A protein surface that mixes charged side chains with small nonpolar patches poses a problem for any partner. Covering the patches means stripping water from the charges nearby, and that cost has to be repaid through close fit or new polar interactions. The surface in this case was a largely helical, lysine-rich site on aspartyl/glutamyl-tRNA(Asn/Gln) amidotransferase subunit B, from ecological metagenomes; the sequence may represent a single domain.

The target sequence was: MWSTGKDAEAIVKEKGMVQISDASEITGIIDKVIADNPQSVADFKAGKEKAIGFLVGQIMKQTKGRANPEMVNKLLRERL

The starting binder, an antibody Fv, was: VH: EVQLVESGGGLVQPGGSLRLSCAASGFTISSYWMHWVRQAPGKGLEWVARIDPEVGRKNYADSVKGRFTISADTSKNTAYLQMNSLRAEDTAVYYCARPIDSGPLQPLAYWGQGTLVTVSS VL: DIQMTQSPSSLSASVGDRVTITCRASQDVIIFLAWYQQKPGKAPKLLIYSADNLQSGVPSRFSGSGSGTDFTLTISSLQPEDFATYYCQQVFSNTYTFGQGTKVEIK

Predicted complex (target, then binder):
């Protein structure tokens, strides 16, 4: 990949500023977080509502805040 | 020890500009969303803006959108708030704050002592 | 923006009283709710995060509860150092918002 005069740090910052609105990209991250946090998933399915807050927090952290939190919550609940 | 030291407050006329600085120590600001919160005399807390210095993503309260710009210089471990088109209602103590943990959606555990901005003719 | 409404705006209480402050969000914030204490001339101090988790160094007489839109801060036995203003804050959306504050005064 040829950079047009931008260094690697500038390229990373540009990518990190782009908001994720594509549901398929968000669901990919959601699936990874679900797979990586089996105890929290089990807790949520057992009725511990607070576990969804932890999972939402992990998804938002992994997207570096690029995802809409309401969309993340909606899609996460649909996939659990 | 985490410390945040704000500076740059002062007296400014309506329509003027001012730049606040938040010098951080005890942690690397690139790891945390950095926030500004203000409090007008005798009033409640108002969240102003945040920045993720690693990637430059920013969010603003509606009351300051278009007039204020948050920024960060990771090489100086410092966050900034550029305030333009200042109005009397921007008069407040401005606090810099850091979240309890990395990532978004975190409450503000560390606060500076604030810097006073007075907008008056 | 998500609006945060605290009740009451102020209250008077005696040392030893049980104090309850409520906070209502205009939309679902799950558990992304914090409580702060502020004394005159000082920066706010985080008391409770994630609705019911006690921040390190905060006395156990403070507790939080709730989820979704309705949240409560409770001080089980008010102490002289607890006379202050208390704020809730949602940290769910990309734009944080505070409640208007509740001033707890000596009776």
């Amino acid at each position: 990949m040829w950079s047009t005069g931008k260094d690697a740090e500038a390229i990373v910052k540009e990518k990190g500023m782009v908001q994720i609105s594509d549901a398929s990209e968000i669901t990919g991250i959601i699936d990874k977080v679900i797979a990586d946090n089996p105890q929290s998933v089990a807790d949520f399915k057992a009725g511990k509502e607070k576990a969804i807050g932890f999972l939402v927090g992990q998804i938002m952290k992994q997207t570096k805040g690029r995802a809409n939190p309401e969309m993340v919550n909606k899609l996460l609940r649909e996939r659990l | 020890e985490v410390q945040l030291v704000e500076s740059g407050g002062g007296l400014v006329q309506p329509g003027g500009s001012l730049r606040l600085s938040c010098a951080a120590s005890g942690f690397t600001i690139s790891s945390y969303w950095m926030h500004w919160v203000r409090q007008a005399p005798g009033k409640g807390l108002e969240w102003v803006a945040r920045i993720d210095p690693e990637v430059g993503r920013k969010n603003y309260a509606d009351s300051v959108k278009g007039r204020f710009t948050i920024s960060a210089d990771t090489s100086k471990n410092t966050a900034y708030l550029q305030m333009n088109s200042l109005r009397a209602e921007d008069t407040a103590v401005y606090y810099c704050a850091r979240p309890i943990d990395s990532g978004p959606l975190q409450p503000l555990a560390y606060w500076g002592q604030g810097t006073l901005v007075t907008v008056s003719s | 923006d998500i609006q945060m409404t605290q009740s009451p705006s102020s209250l008077s209480a005696s040392v030893g009283d049980r104090v309850t402050i409520t906070c209502r969000a205009s939309q679902d914030v799950i558990i992304f709710l914090a409580w702060y204490q502020q004394k005159p001339g000082k920066a706010p101090k985080l008391l409770i995060y994630s609705a019911d988790n006690l921040q390190s160094g905060v006395p156990s007489r403070f507790s939080g509860s709730g989820s979704g839109t309705d949240f409560t801060l409770t001080i089980s036995s008010l102490q002289p150092e607890d006379f202050a203003t208390y704020y809730c804050q949602q940290v769910f959306s990309n734009t944080y918002t505070f409640g208007q504050g509740t001033k707890v005064e000596i009776k």

Numbering ran sequentially along each chain, without an antibody numbering scheme. Antibody residues are labelled heavy-chain or light-chain, and residues without a chain label belong to the target. Nothing was measured: every structure was predicted, and every effect came from comparing modelled interfaces. Each mutant was made from, and judged against, the best design so far, called the reference.

The first edit was heavy-chain L105→R, in CDR-H3, where the leucine rested against target M60. The modelled interaction got far weaker, and the edit was dropped. The mutant could not be placed reliably on the target. Arginine probably brought a long, positively charged side chain to a methionine patch already flanked by lysines.

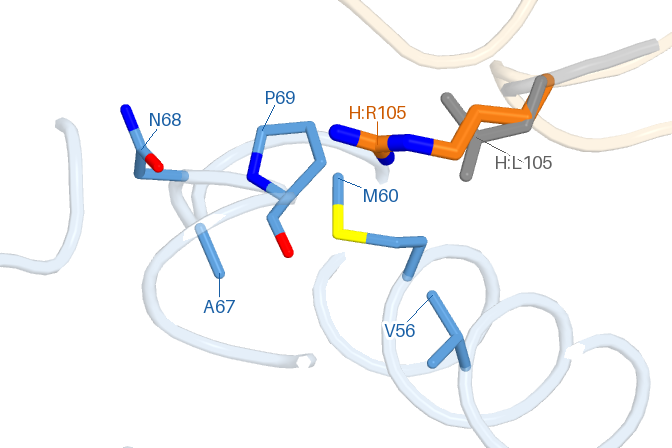
Heavy-chain L105→R is overlaid on the reference pose near target V56, M60 and P69, with the old side chain gray, the new one orange and target residues blue. In every panel, a dashed line is a polar contact in that particular model; a bond that most other predictions lack is treated as absent in the text.

Heavy-chain E54→N removed a CDR-H2 carboxylate that formed a salt bridge with target K64. This was predicted to be advantageous, and the mutant became the reference. The asparagine made no persistent contact, while heavy-chain V55 lost its hold on G16 and heavy-chain R57 its hydrogen bond to the M17 backbone. These losses did not explain the gain, although an exposed salt bridge can be worth little when water solvates both partners well.

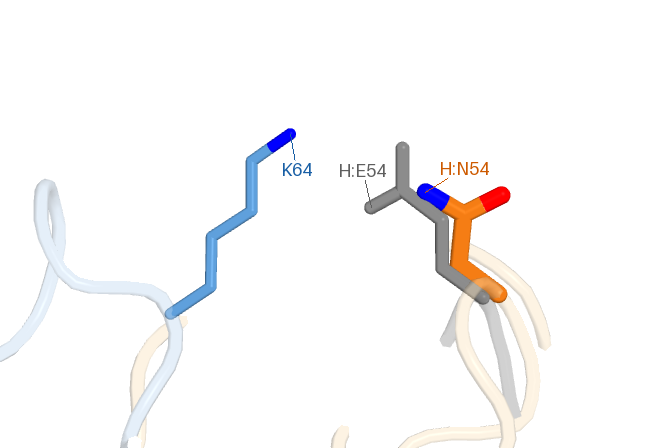
Heavy-chain E54→N is shown with target K64.

The next mutant combined heavy-chain R57→K and G103→D with light-chain F32→L and S93→P. Heavy-chain R57 hydrogen-bonded to the backbone of K64 and lay against R66, despite their like charges, and heavy-chain G103 grazed K61. Light-chain F32 covered G53, V56 and G57, while light-chain S93 just reached P69. By the model, the combination was far less likely to bind, and it was discarded. No dependable pose emerged, and this mutant alone could not apportion the blame.

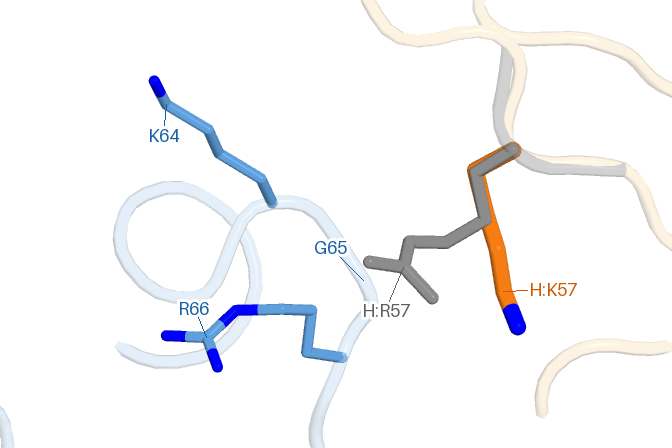
Heavy-chain R57→K is overlaid on the reference pose beside target K64, G65 and R66.

Light-chain F32→W enlarged the CDR-L1 ring that lay over target G53, V56 and G57. The modelled interaction got weaker, so phenylalanine stayed. Tryptophan kept both glycines but lost V56. Elsewhere, heavy-chain P104 reached K61, and light-chain D28 gained a hydrogen bond to N73 and a salt bridge with R77, without making up the difference. Glycines leave a shallow, flat opening on a helix, and the larger indole may have fitted this one less well.

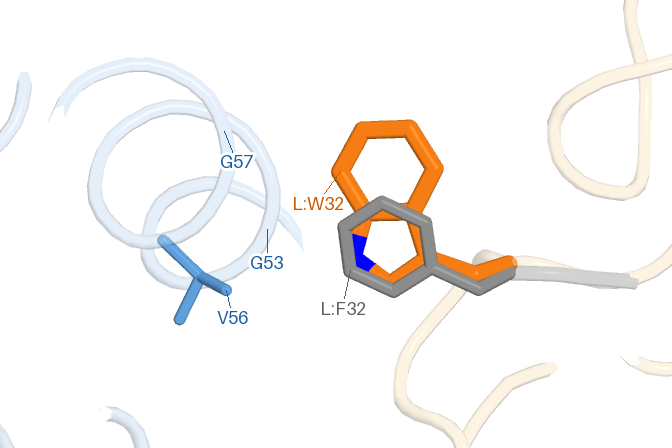
Light-chain F32→W is shown at target G53, V56 and G57, with the reference laid onto the mutant's pose.

Light-chain I31→V trimmed a methyl group from the neighbouring side chain, which touched target K50 and G53. The edit was predicted to be tolerated but offered no gain, and the reference was unchanged. Valine retained K50 and let go of G53, suggesting that the extra reach of isoleucine contributed little.

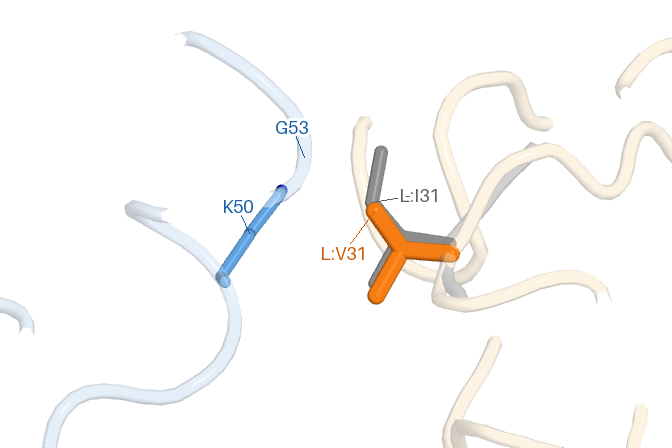
Light-chain I31→V is shown with target K50 and G53.

Heavy-chain R57→E was then paired with light-chain F92→Y. The arginine sat against R66 and bonded to the K64 backbone; the phenylalanine, in CDR-L3, leaned on P69 and E70. Together the edits were predicted to be severely damaging, and neither was kept. The model found no convincing arrangement for the complex. Glutamate might have been expected to complement R66, but it could not donate the backbone hydrogen bond, and the tyrosine hydroxyl may have lacked room. Either edit could have been responsible.

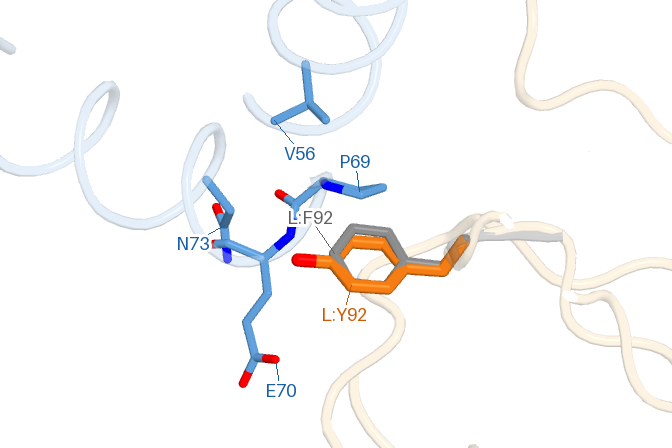
Light-chain F92→Y is overlaid on the reference pose among target V56, P69, E70 and N73.

Light-chain D52→Q neutralized the CDR-L2 partner in a salt bridge with target K50. The modelled interaction became much weaker, and aspartate was retained. Glutamine still touched the lysine and hydrogen-bonded to it, so the charge itself, perhaps with the shorter reach of aspartate, appeared to be what mattered. Giving up the bridge to K64 had helped, whereas giving up this one was costly: similar-looking ion pairs need not have similar value.

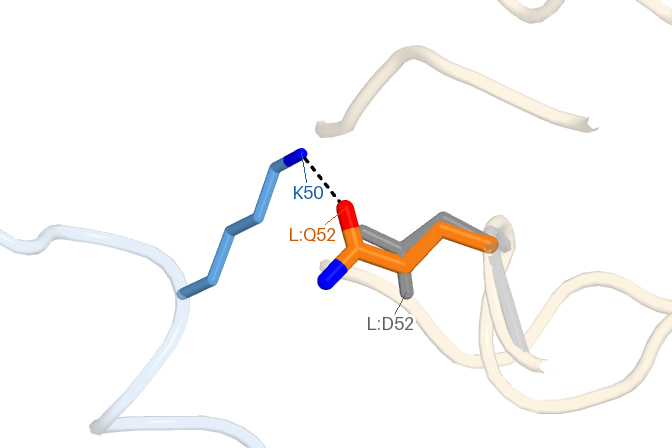
Light-chain D52→Q is shown with target K50, the reference being laid onto the mutant's pose.

Light-chain F92→M exchanged the ring lying against target P69 and E70 for a flexible chain. The model rated this mutant less likely to bind, and it was set aside. Methionine touched the same residues, and heavy-chain L105 additionally reached P69, so the contacts alone did not account for the decline. A rigid aromatic face probably met the proline ring more fully and lost less freedom in doing so.

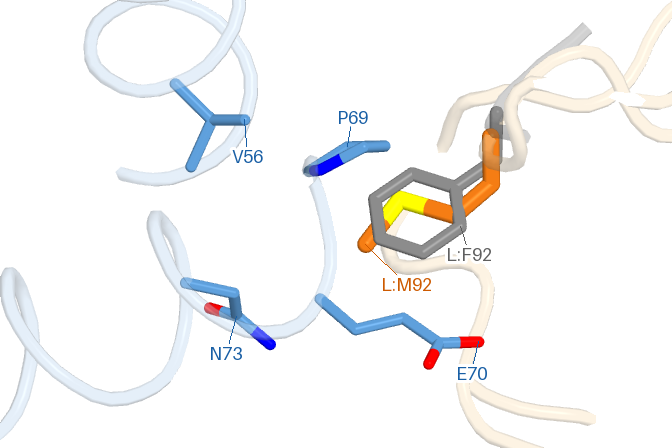
Light-chain F92→M is shown among target V56, P69, E70 and N73.

Light-chain I30→F put an aromatic ring in CDR-L1 where isoleucine had nestled against target N73. The predicted effect was heavily damaging, and the reference stood. With no trustworthy pose, the cause could only be inferred: the space beside N73 may have suited a compact, branched side chain and been too tight for a phenyl ring.

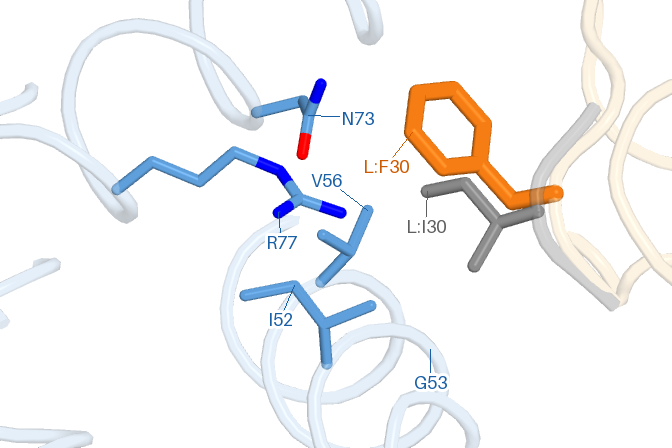
Light-chain I30→F is shown near target I52, G53, V56, N73 and R77.

Another mutant carried heavy-chain R57→N and L105→T along with light-chain I30→K and D52→R. The original heavy-chain residues engaged K64 and R66, and M60, respectively; the light-chain pair touched N73 and bridged to K50. Binding became far less likely by the model, and all of these edits were abandoned. The mutant had no well-defined pose. Placing arginine opposite K50, where even neutral glutamine had fared badly, was a plausible cause, but the edits were not separated.

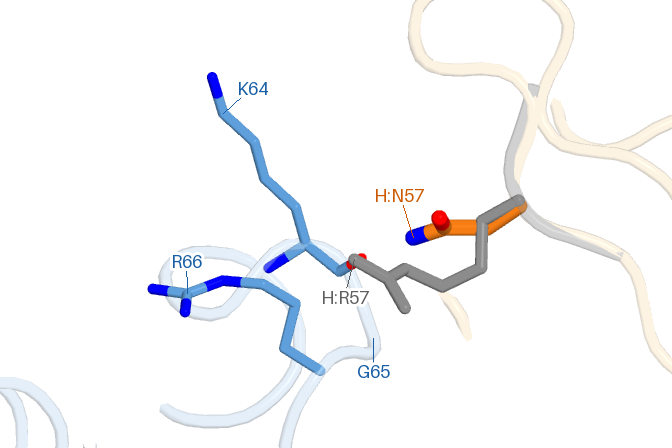
Heavy-chain R57→N is overlaid on the reference pose beside target K64, G65 and R66.

Light-chain F32→L was next made by itself, replacing the ring over target G53, V56 and G57 with a branched aliphatic group. The modelled interaction weakened sharply, and phenylalanine again remained. The complex no longer settled into a credible pose, so this edit could have sufficed to spoil the earlier combination that contained it. Since tryptophan had also been worse, the patch seemed to call for both the flatness and the size of a phenyl ring.

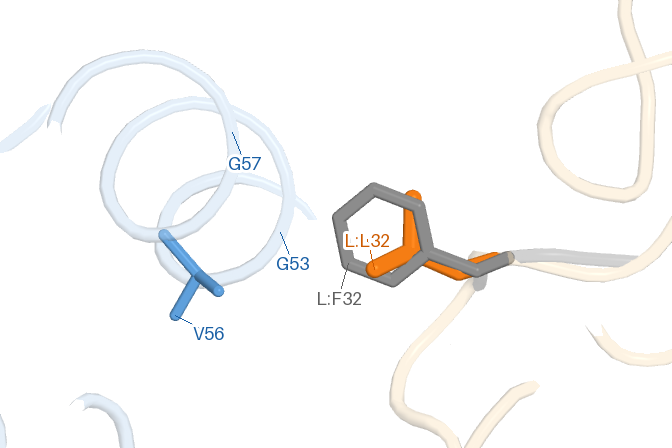
Light-chain F32→L is shown at target G53, V56 and G57.

Heavy-chain V55→I and L105→Q were made together. The valine had no lasting target contact in the reference, and the leucine lay on M60. The modelled interaction got stronger, and this mutant became the reference. Isoleucine reached K64, glutamine kept the contact with M60, and light-chain I30 picked up V56. The added methyl group probably found the hydrocarbon stem of the lysine, while glutamine could offer its methylenes to M60 without the charge of arginine. Neither edit could be credited individually.

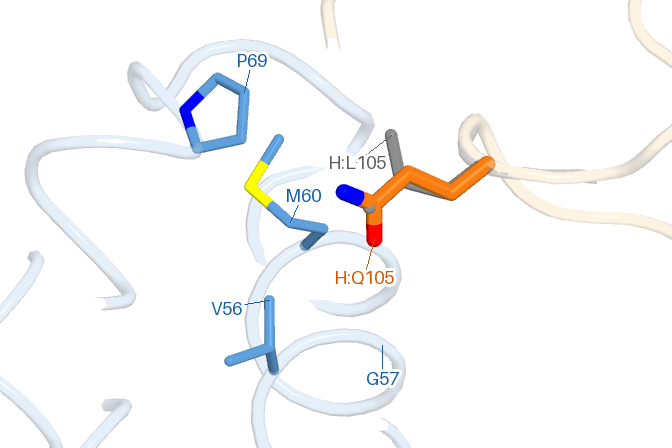
Heavy-chain L105→Q is shown near target V56, G57, M60 and P69.

Heavy-chain R57→Y and G103→E were combined with light-chain N53→D and N94→F. In the reference, heavy-chain R57 lay against R66 and now hydrogen-bonded to the G65 backbone, while heavy-chain G103 had no regular partner. Light-chain N53 hydrogen-bonded to K50, and light-chain N94 only skimmed M60, G65, A67 and P69. The set was predicted to be advantageous and was carried forward as the reference.

The tyrosine spread over M17, V18, Q19 and R66, and the phenylalanine over Q19, R66, A67, N68 and P69. The glutamate lay along K61 and formed a salt bridge with it, and the aspartate joined light-chain D52 in pairing with K50. Heavy-chain I55 also gained R66, and heavy-chain P104 gained K61. The likely benefits were aromatic cover for the target's loops, acids for its lysines and removal of a like charge beside R66, though their shares remained unknown.

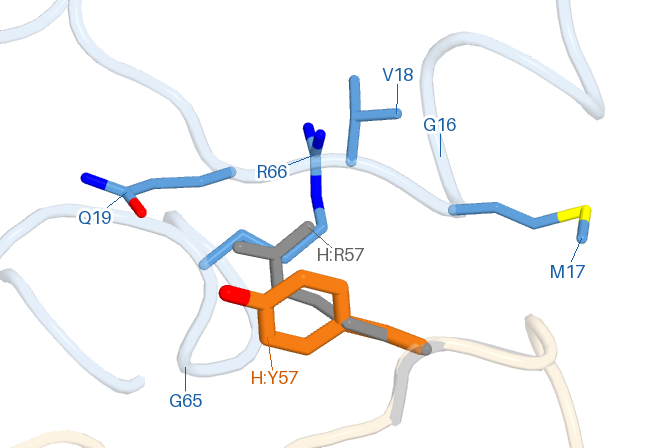
Heavy-chain R57→Y is shown near target M17, V18, Q19 and R66, with the previous reference laid onto the mutant's pose.

Heavy-chain Q106→G deleted a CDR-H3 side chain that had no consistent contact with the target. The predicted interaction was essentially unchanged, and the edit was not adopted. Glycine likewise made no lasting contact, and although heavy-chain P104 newly touched K64, the glutamine side chain seemed dispensable.

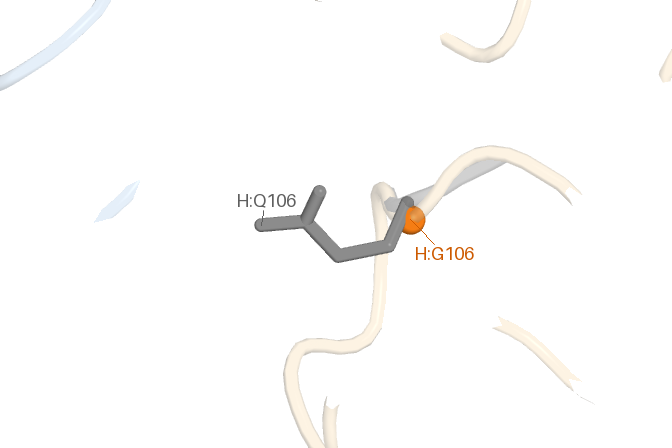
Heavy-chain Q106→G is shown, with no target residue close enough to be drawn.

Heavy-chain D52→N, at a CDR-H2 position without a stable target partner, was paired with light-chain I31→V, where isoleucine touched G53. The pair was predicted to be tolerated, with no clear advantage, so the reference was kept. Asparagine just brushed K64, and valine made only glancing contact with K50 and G53. Both positions were probably peripheral.

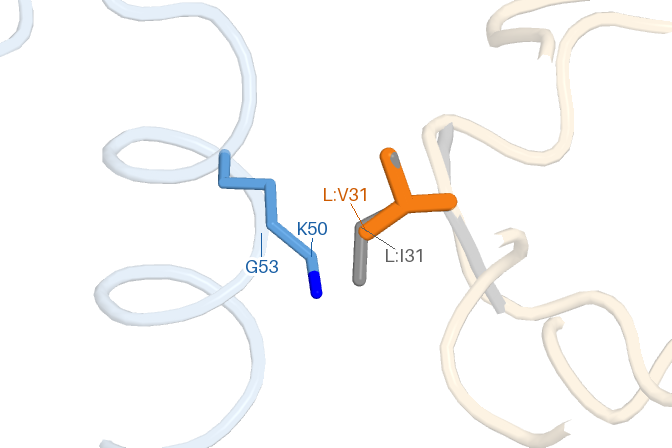
Light-chain I31→V is shown with target K50 and G53.

The best design overall carried heavy-chain E54→N, V55→I, R57→Y, G103→E and L105→Q, with light-chain N53→D and N94→F. Its modelled interaction was far stronger than that of the starting antibody, and its interface was predicted with confidence.

Its sequence was: VH: EVQLVESGGGLVQPGGSLRLSCAASGFTISSYWMHWVRQAPGKGLEWVARIDPNIGYKNYADSVKGRFTISADTSKNTAYLQMNSLRAEDTAVYYCARPIDSEPQQPLAYWGQGTLVTVSS VL: DIQMTQSPSSLSASVGDRVTITCRASQDVIIFLAWYQQKPGKAPKLLIYSADDLQSGVPSRFSGSGSGTDFTLTISSLQPEDFATYYCQQVFSFTYTFGQGTKVEIK

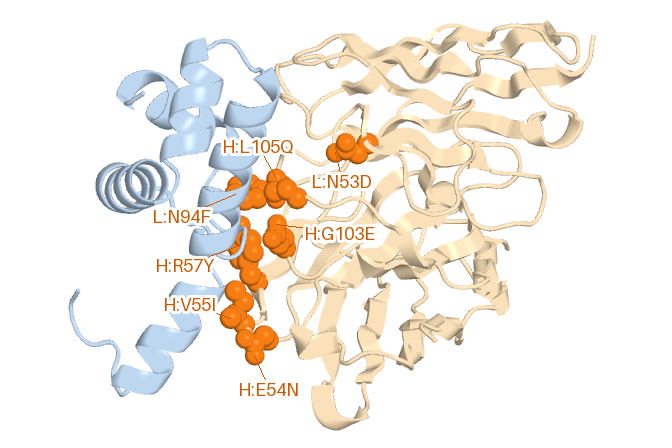
The whole final complex is shown with the target pale blue, the binder pale orange and the side chains that differ from the start as orange spheres.

The predictions favored a binder anchored by its light chain: phenylalanine at 32 over target G53 and V56, phenylalanine at 92 against P69 and E70, a compact branched residue at 30 beside V56 and N73, and aspartate at 52 opposite K50. As a group, they also favored aromatic rings at heavy-chain 57 and light-chain 94 over the loops around Q19 and R66, and acids at heavy-chain 103 and light-chain 53 facing K61 and K50. Near K64, asparagine was preferred to glutamate at heavy-chain 54, and isoleucine fitted at heavy-chain 55; against M60, uncharged leucine or glutamine served at heavy-chain 105. Light-chain 31 and heavy-chain 52 and 106 allowed some latitude. The predictions argued against a positive charge near M60, loss of the light-chain D52 charge, extra bulk at light-chain 30 or 32, and aliphatic substitutes for the rings at light-chain 32 and 92.